# Fitting a nanobody to the helices and strands of a PqqD protein

The surface this nanobody covered lay where helices meet strands on a PqqD family protein from Alphaproteobacteria. It mixed aromatic and small nonpolar side chains with acidic and basic ones. All structures and binding outcomes here were computed, not measured, and may be mistaken.

Target: MLDLSTVVKKSAAQVSCVLNEEVAVLNVERALYFGLQGVGAFVWDRLEEPSTVAALCDAVLEEFDVPPEVCRRDVMAFLDSLSEAGLVDFVSA

Starting nanobody: QVQLVESGGGLVQTGGSLRLSCAASGRTSSINIIGWFRQAPGKEREFVSSILRAFGPTFYANSVKGRFTISRDNAKNTVYLQMNSLKAEDTAVYYCAALLSRGVDPFEPENYDYWGQGTQVTVSS

In silico complex, binder last:
Amino acid sequence: MLDLSTVVKKSAAQVSCVLNEEVAVLNVERALYFGLQGVGAFVWDRLEEPSTVAALCDAVLEEFDVPPEVCRRDVMAFLDSLSEAGLVDFVSA
Amino acid sequence: QVQLVESGGGLVQTGGSLRLSCAASGRTSSINIIGWFRQAPGKEREFVSSILRAFGPTFYANSVKGRFTISRDNAKNTVYLQMNSLKAEDTAVYYCAALLSRGVDPFEPENYDYWGQGTQVTVSS
């Protein structure tokens, strides 16, 4: 289960690029391909370097006008989805 | 405790457009993800697109990227799939589905908790 101190990093099994202001992501091991846009693309861009869940939430709060509790809950749900798709790994500090 | 009803399917020519709707009712505040899946004859259901509750983070299968757009109207508890530039390969029954749990693979149909009855989309030349 994620918490605010969990470090998130892009999986070694993914590749991604920006196409028409959207992020296209491929999981090489699963041969799955997904497009991200909006908040999802923003968060993905911030993972250029490993980041804590807290840092990702803070970045979303600064860029988007949303309540902090909603931001935290929904960023965590998004990161869970990425992890289950094999696109990110969760690392203990 | 969640009901999903799809609408908007039909017959359309190649290059045409359709907009599918997925109306949700019941305990809709419990939904984490609304996803669209499709199943062509003789094939397994495959992921098409999904939208999370918050801020509208969206996912698309590579086969539909740039052609399909998922959106939602929270006031109506309805998710839309705008399908443009339709191809014969898009012919399928389209299902909307609701995933309530976190920590499961949201791209696998067997993990979804509630399903609509499906709407047929047929693309002809």
């Amino acid at each position: 289960m994620l918490d605010l101190s969990t470090v998130v990093k892009k999986s070694a099994a993914q590749v991604s690029c920006v196409l028409n202001e959207e992020v296209a992501v491929l999981n090489v091991e699963r041969a799955l391909y997904f497009g991200l846009q909006g908040v999802g693309a923003f968060v993905w861009d911030r993972l250029e370097e490993p980041s804590t869940v807290a840092a990702l939430c803070d970045a979303v709060l600064e860029e988007f006008d949303v309540p902090p509790e909603v931001c935290r809950r929904d960023v965590m749900a998004f990161l869970d989805s990425l992890s289950e798709a094999g696109l990110v790994d969760f690392v203990s500090a | 405790q969640v009901q999903l009803v799809e609408s908007g399917g039909g017959l359309v020519q190649t290059g045409g457009s359709l907009r599918l709707s997925c109306a949700a009712s019941g305990r809709t505040s419990s939904i984490n993800i609304i996803g669209w899946f499709r199943q062509a004859p003789g094939k397994e259901r495959e992921f098409v697109s999904s939208i999370l509750r918050a801020f509208g983070p969206t996912f698309y299968a590579n086969s539909v990227k740039g052609r399909f757009t998922i959106s939602r109207d929270n006031a109506k508890n309805t998710v839309y799939l705008q399908m443009n530039s339709l191809k014969a390969e898009d012919t399928a029954v389209y299902y909307c589905a609701a995933l309530l749990s976190r920590g499961v693979d949201p791209f696998e149909p067997e993990n979804y908790d509630y399903w609509g009855q499906g709407t047929q989309v047929t693309v002809s030349s």

Residues are numbered sequentially along each chain, without an antibody numbering scheme. Every substitution was in the binder, and each candidate was compared with the baseline, the best design up to that point.

## CDR2, CDR3 and the helical face

The first candidate, R102W+G103R, ranked far worse than the starting design. In the binder's CDR3, R102 had rested against target A77 and formed a salt bridge with D80, while G103 only grazed D80 and E84. Tryptophan cannot keep that charge pairing, though the variant had no reliable placement to show what happened.

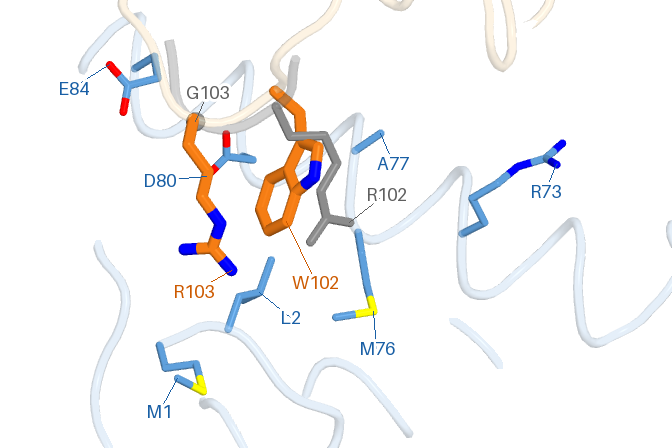
R102W+G103R near target A77, D80 and E84, with old side chains in gray, new ones in orange and target residues in blue. Throughout, dashed lines are the polar contacts of just the one model drawn; the description keeps to bonds found in a majority of the models.

L52Y+V104Q ranked worse. Binder L52, in CDR2, had leaned on target F78, and V104 in CDR3 hardly reached E84. Tyrosine may have been too bulky beside F78, but the binding position was uncertain and neither substitution was tested alone.

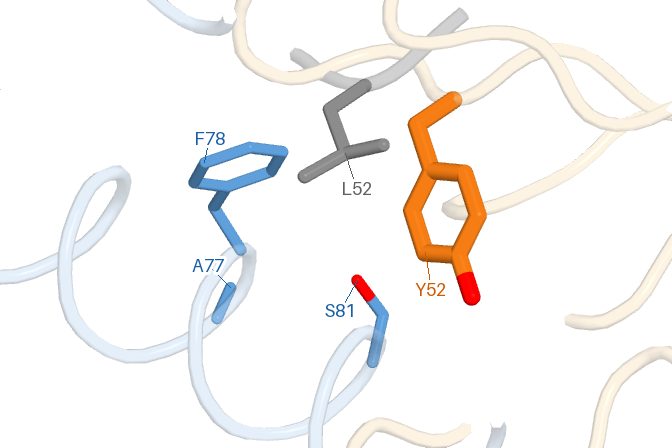
L52Y beside target A77, F78 and S81.

With P57L+G103F, the design also ranked worse. The binder's CDR2 proline had touched target F78, and G103 had sat near acidic D80 and E84. Both replacements added nonpolar bulk, which offers acids no partner, and no dependable complex emerged.

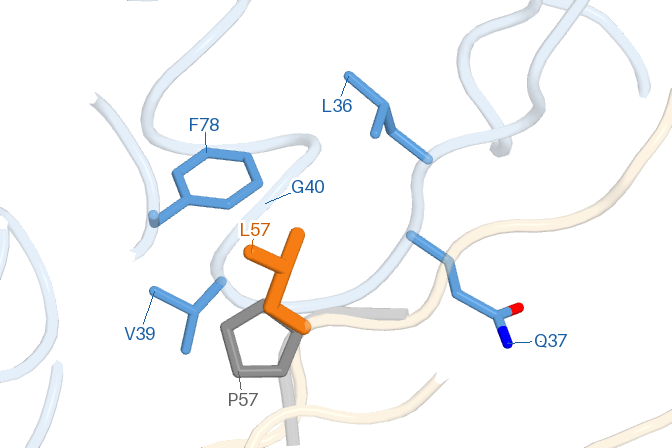
P57L near target L36, V39 and F78, with the variant laid onto the baseline's pose.

R102W+E108Y ranked far worse. Binder E108 had made no lasting target contact, so suspicion fell again on the loss of R102's salt bridge to target D80. Without a trustworthy model, that remained an inference.

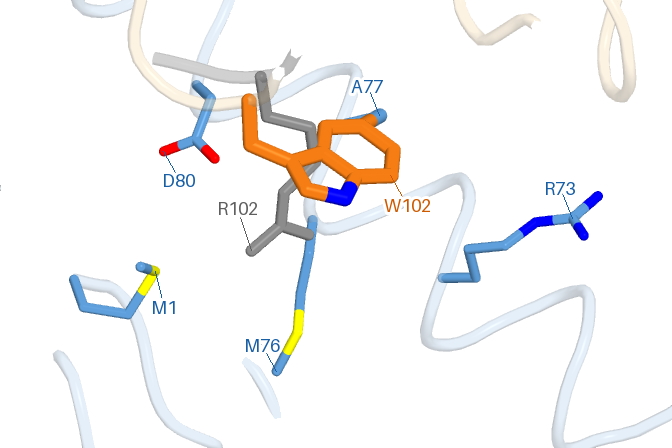
R102W near target R73, A77 and D80.

F55Y+R102W+G103R likewise ranked far worse, with no settled position on the target. It added a hydroxyl to the binder's CDR2 ring that had touched target V39 and D74. This did not rescue the first candidate's pair of substitutions.

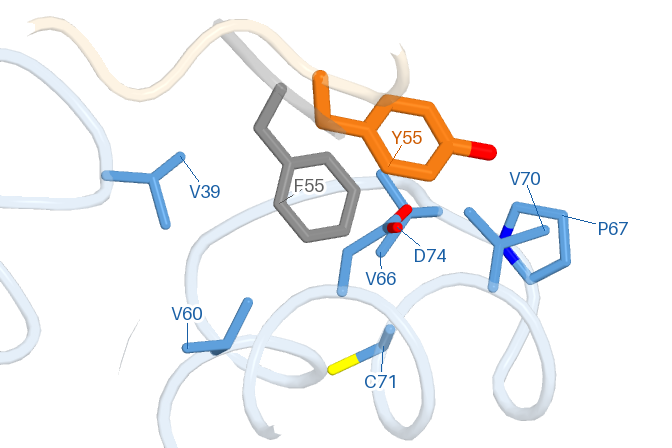
F55Y near target V39, V70 and D74, with the variant laid onto the baseline's pose.

## The charged rim and the contacts around it

The next candidate, G103R+D105E, ranked far worse. Binder D105 had formed a salt bridge with target R30. Glutamate keeps the charge but reaches farther, which could have upset the pairing, although the model was too uncertain to tell or to separate it from G103R.

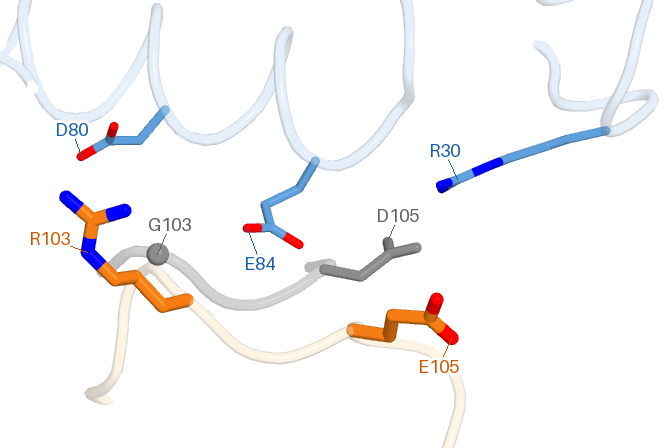
G103R+D105E with target R30, D80 and E84.

L52P+G103H+F107Y ranked far worse too, and could not be placed reliably. Binder L52 had met target F78, F107 had met F34 and A85, and G103 had contributed little contact. Proline restricts the backbone and tyrosine brings a hydroxyl to a nonpolar patch, so either might have been costly.

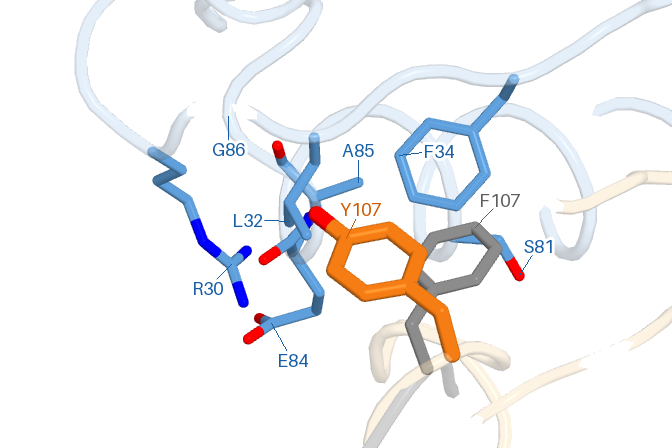
F107Y near target L32, F34 and A85, with the variant laid onto the baseline's pose.

For F55K+R102K+D105W, the ranking was again far worse, and the placement doubtful. The binder lost the ring against target V39 and the acid paired with R30, while the arginine facing D80 became a shorter lysine. Any of these could have contributed.

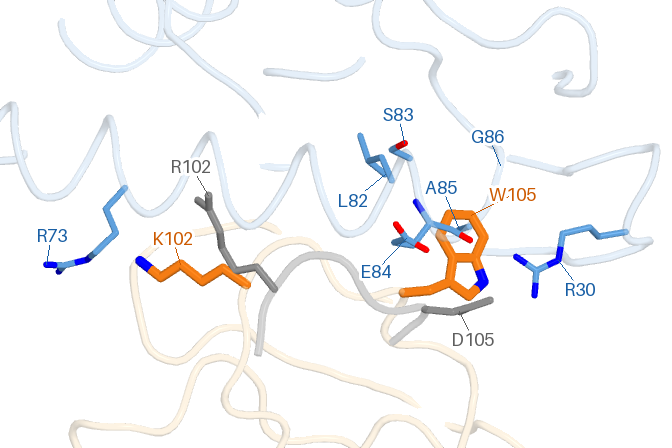
R102K+D105W near target R30, R73 and E84, with the variant laid onto the baseline's pose.

V104Y+F107Y ranked worse. It enlarged a binder residue that only brushed target E84 and made the ring against F34 and A85 more polar. No convincing complex was available to explain the drop, and the starting design remained the baseline.

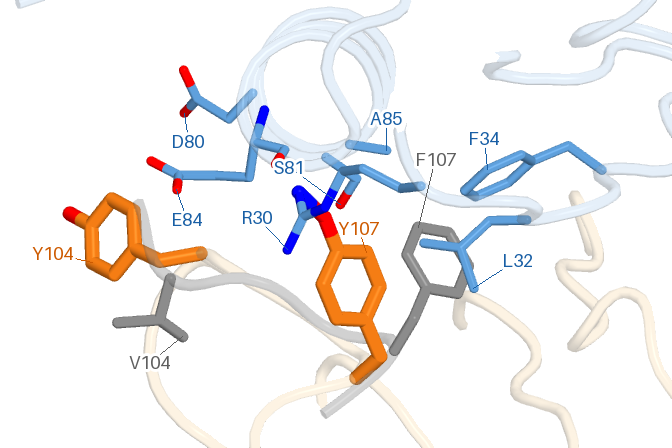
V104Y+F107Y with target F34, E84 and A85.

## The patch around target F78 and the acids nearby

F55Y+P57G+G103R ranked far better and became the baseline. Where binder F55 had touched target V39 and D74, Y55 also reached G40, V75 and F78. G57 gave up proline's contact with F78 and lay lightly beside F34, G35 and L36. R103 only skimmed M1, D80 and E84.

Neighboring binder residues shifted too: L52 gained target F34, A54 traded D74 for A77 and F78, and F107 lost F34. Removing the proline plausibly let CDR2 settle with its aromatic ring against F78. However, no substitution was isolated, and both F55Y and G103R had appeared in losing combinations.

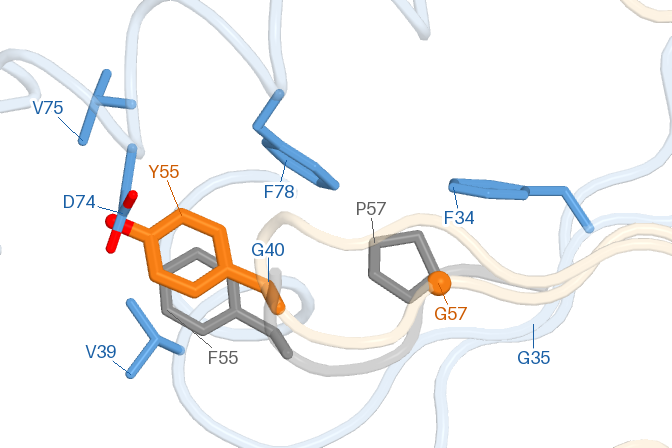
F55Y+P57G near target G35, V39, V75 and F78, with the old binder laid onto the new pose.

N32T+V104R+D105T ranked far worse than this new baseline. Binder N32, in CDR1, and V104 had been marginal contacts with target S81 and E84. D105T removed the charge paired with R30 and V104R added a positive one next door, a possible cause that the uncertain model could not confirm.

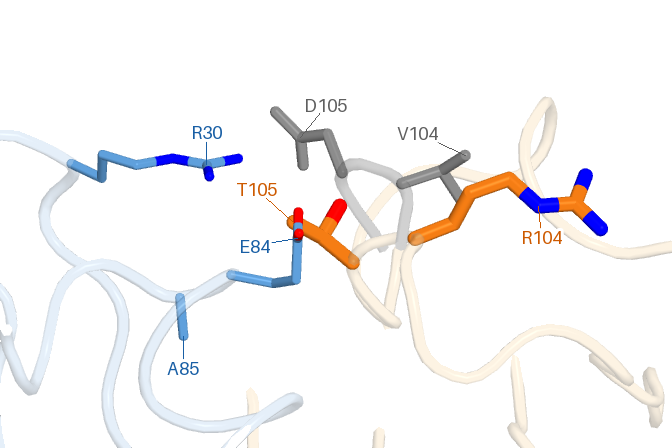
V104R+D105T near target R30, E84 and A85.

Y55F+R102T ranked better, and the baseline moved to it. Restored binder F55 kept the same target neighbors as tyrosine, suggesting that the hydroxyl was dispensable. T102 still touched A77 and replaced the salt bridge to D80 with close contact and a hydrogen bond.

In this design, binder R103 supplied a salt bridge to D80, which may explain why R102 could be spared. N32 also gained a hydrogen bond to target S81, and A54 moved from A77 back to D74. The gain could not be assigned to either substitution alone.

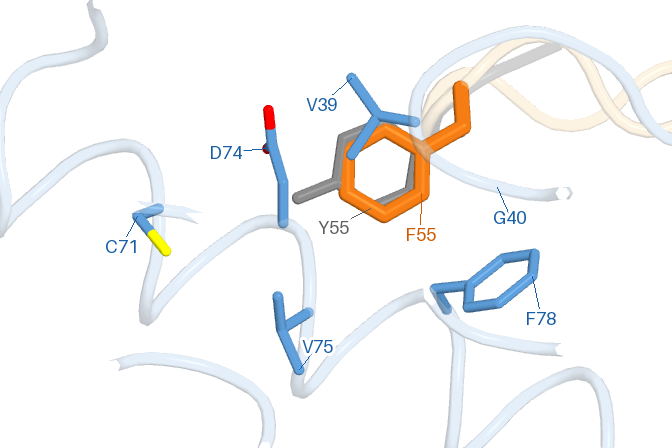
Y55F among target V39, G40, D74, V75 and F78.

T102R+P106R ranked far worse and left the binding position unresolved. It removed binder T102's hydrogen bond to target D80 and the proline resting against E84. Because earlier baselines had carried R102, the likelier culprit was P106R, which may have loosened CDR3 or crowded it with positive charge.

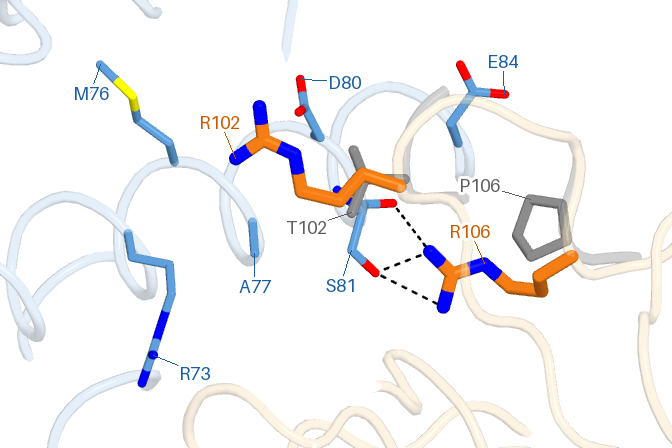
T102R+P106R near target A77, D80 and E84.

## CDR2 against the nonpolar surface

The combination L52Y+R103K+V104A ranked far worse. Binder K103 kept the salt bridge to target D80, and A104, like valine, scarcely met E84. Y52 retained F34 and S81 but lost F78. That pointed to a better fit for leucine, consistent with the earlier L52Y candidate, though neither isolated it.

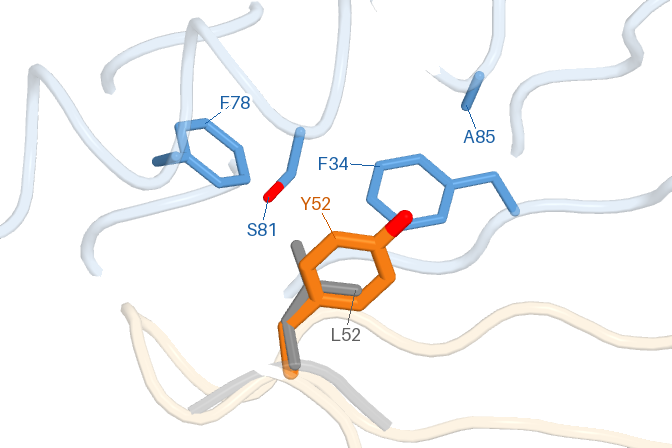
L52Y with target F34, F78, S81 and A85.

F55L+G57A ranked far worse as well. Binder L55 held on to target V39, D74 and F78 but lost G40 and V75, and A57 now pressed on F78, as proline once had. T58 gained a hydrogen bond to G35's backbone, but F59 lost its packing with L87 and N62 with Y33. Leucine may have underfilled the patch while alanine's methyl nudged the loop aside.

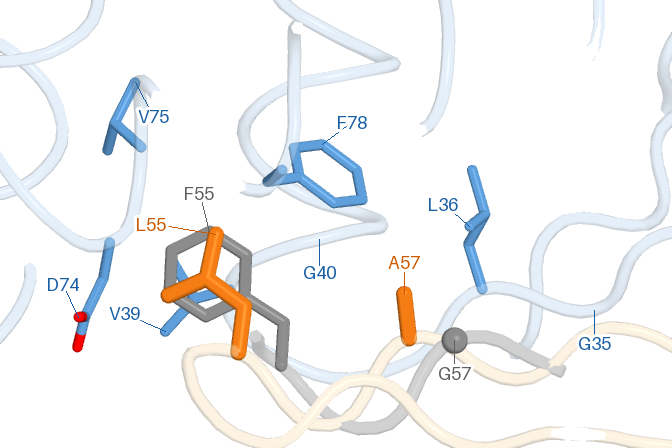
F55L+G57A near target G35, G40, V75 and F78.

R53V+F55S gave a candidate that ranked far worse and had no credible placement. Valine removed the like-charge pairing of binder R53 with target R73, which could in principle help. Serine, however, was probably too small and polar to replace the ring against V39, V75 and F78.

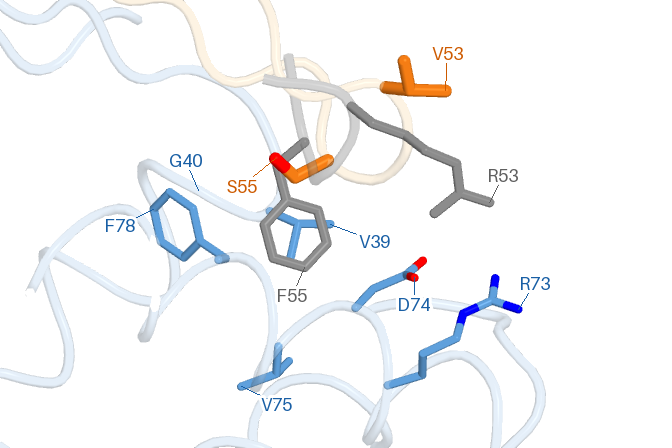
R53V+F55S near target V39, R73, V75 and F78.

A54S+F55R also ranked far worse. Binder A54 had nestled against target D74 and F78, and both substitutions made this stretch more polar. Arginine might pair with D74 but seemed a poor match for the nonpolar residues around it, although the model was too doubtful to show this.

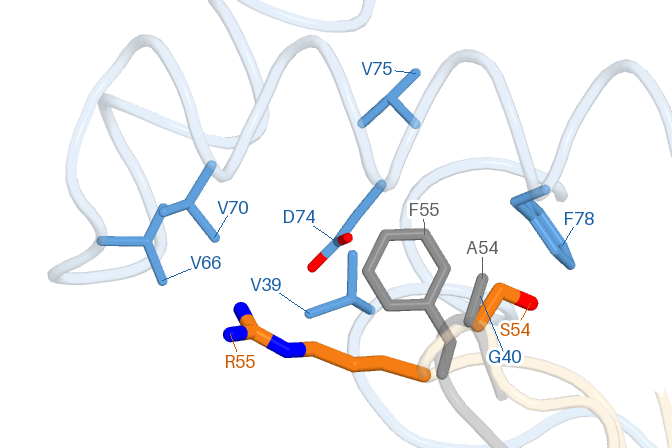
A54S+F55R near target V39, D74, V75 and F78.

## What this target wants from a binder

The best design carried P57G+R102T+G103R, with position 55 back at phenylalanine. It ranked far better than the start, and its predicted interface was moderately confident.

Final nanobody: QVQLVESGGGLVQTGGSLRLSCAASGRTSSINIIGWFRQAPGKEREFVSSILRAFGGTFYANSVKGRFTISRDNAKNTVYLQMNSLKAEDTAVYYCAALLSTRVDPFEPENYDYWGQGTQVTVSS

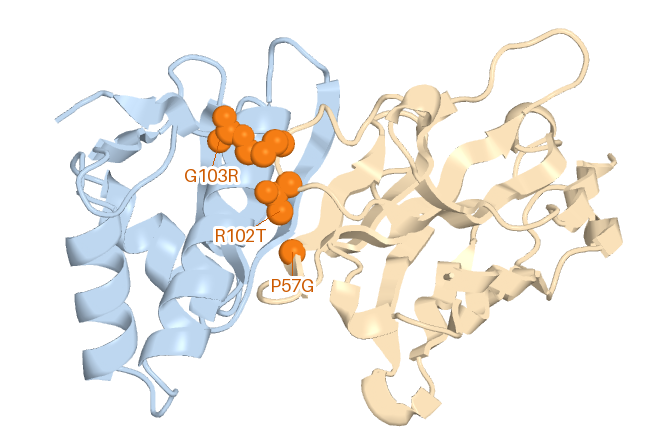
The final complex, with the target in pale blue, the binder in pale orange and side chains that differ from the start as orange spheres.

The predictions favored an aromatic ring at binder position 55, covering target V39, G40, D74, V75 and F78. Around it they favored leucine at 52, alanine at 54 and glycine at 57. Binder T58, Y60 and N62 made backbone hydrogen bonds with target G35, Y33 and A31, and F59 lay against F34, A85 and L87, though these binder positions were never varied.

In CDR3, the favored arrangement gave target D80 a hydrogen bond from T102 and a salt bridge from R103. It kept D105 paired with R30, P106 against E84, and F107 against R30, L32 and A85.

The predictions argued against nonaromatic residues at 55, tyrosine or proline at 52, tryptophan at 102, and replacing D105, P106 or F107. Because every candidate combined substitutions, these were patterns across designs, and no single substitution's effect was established.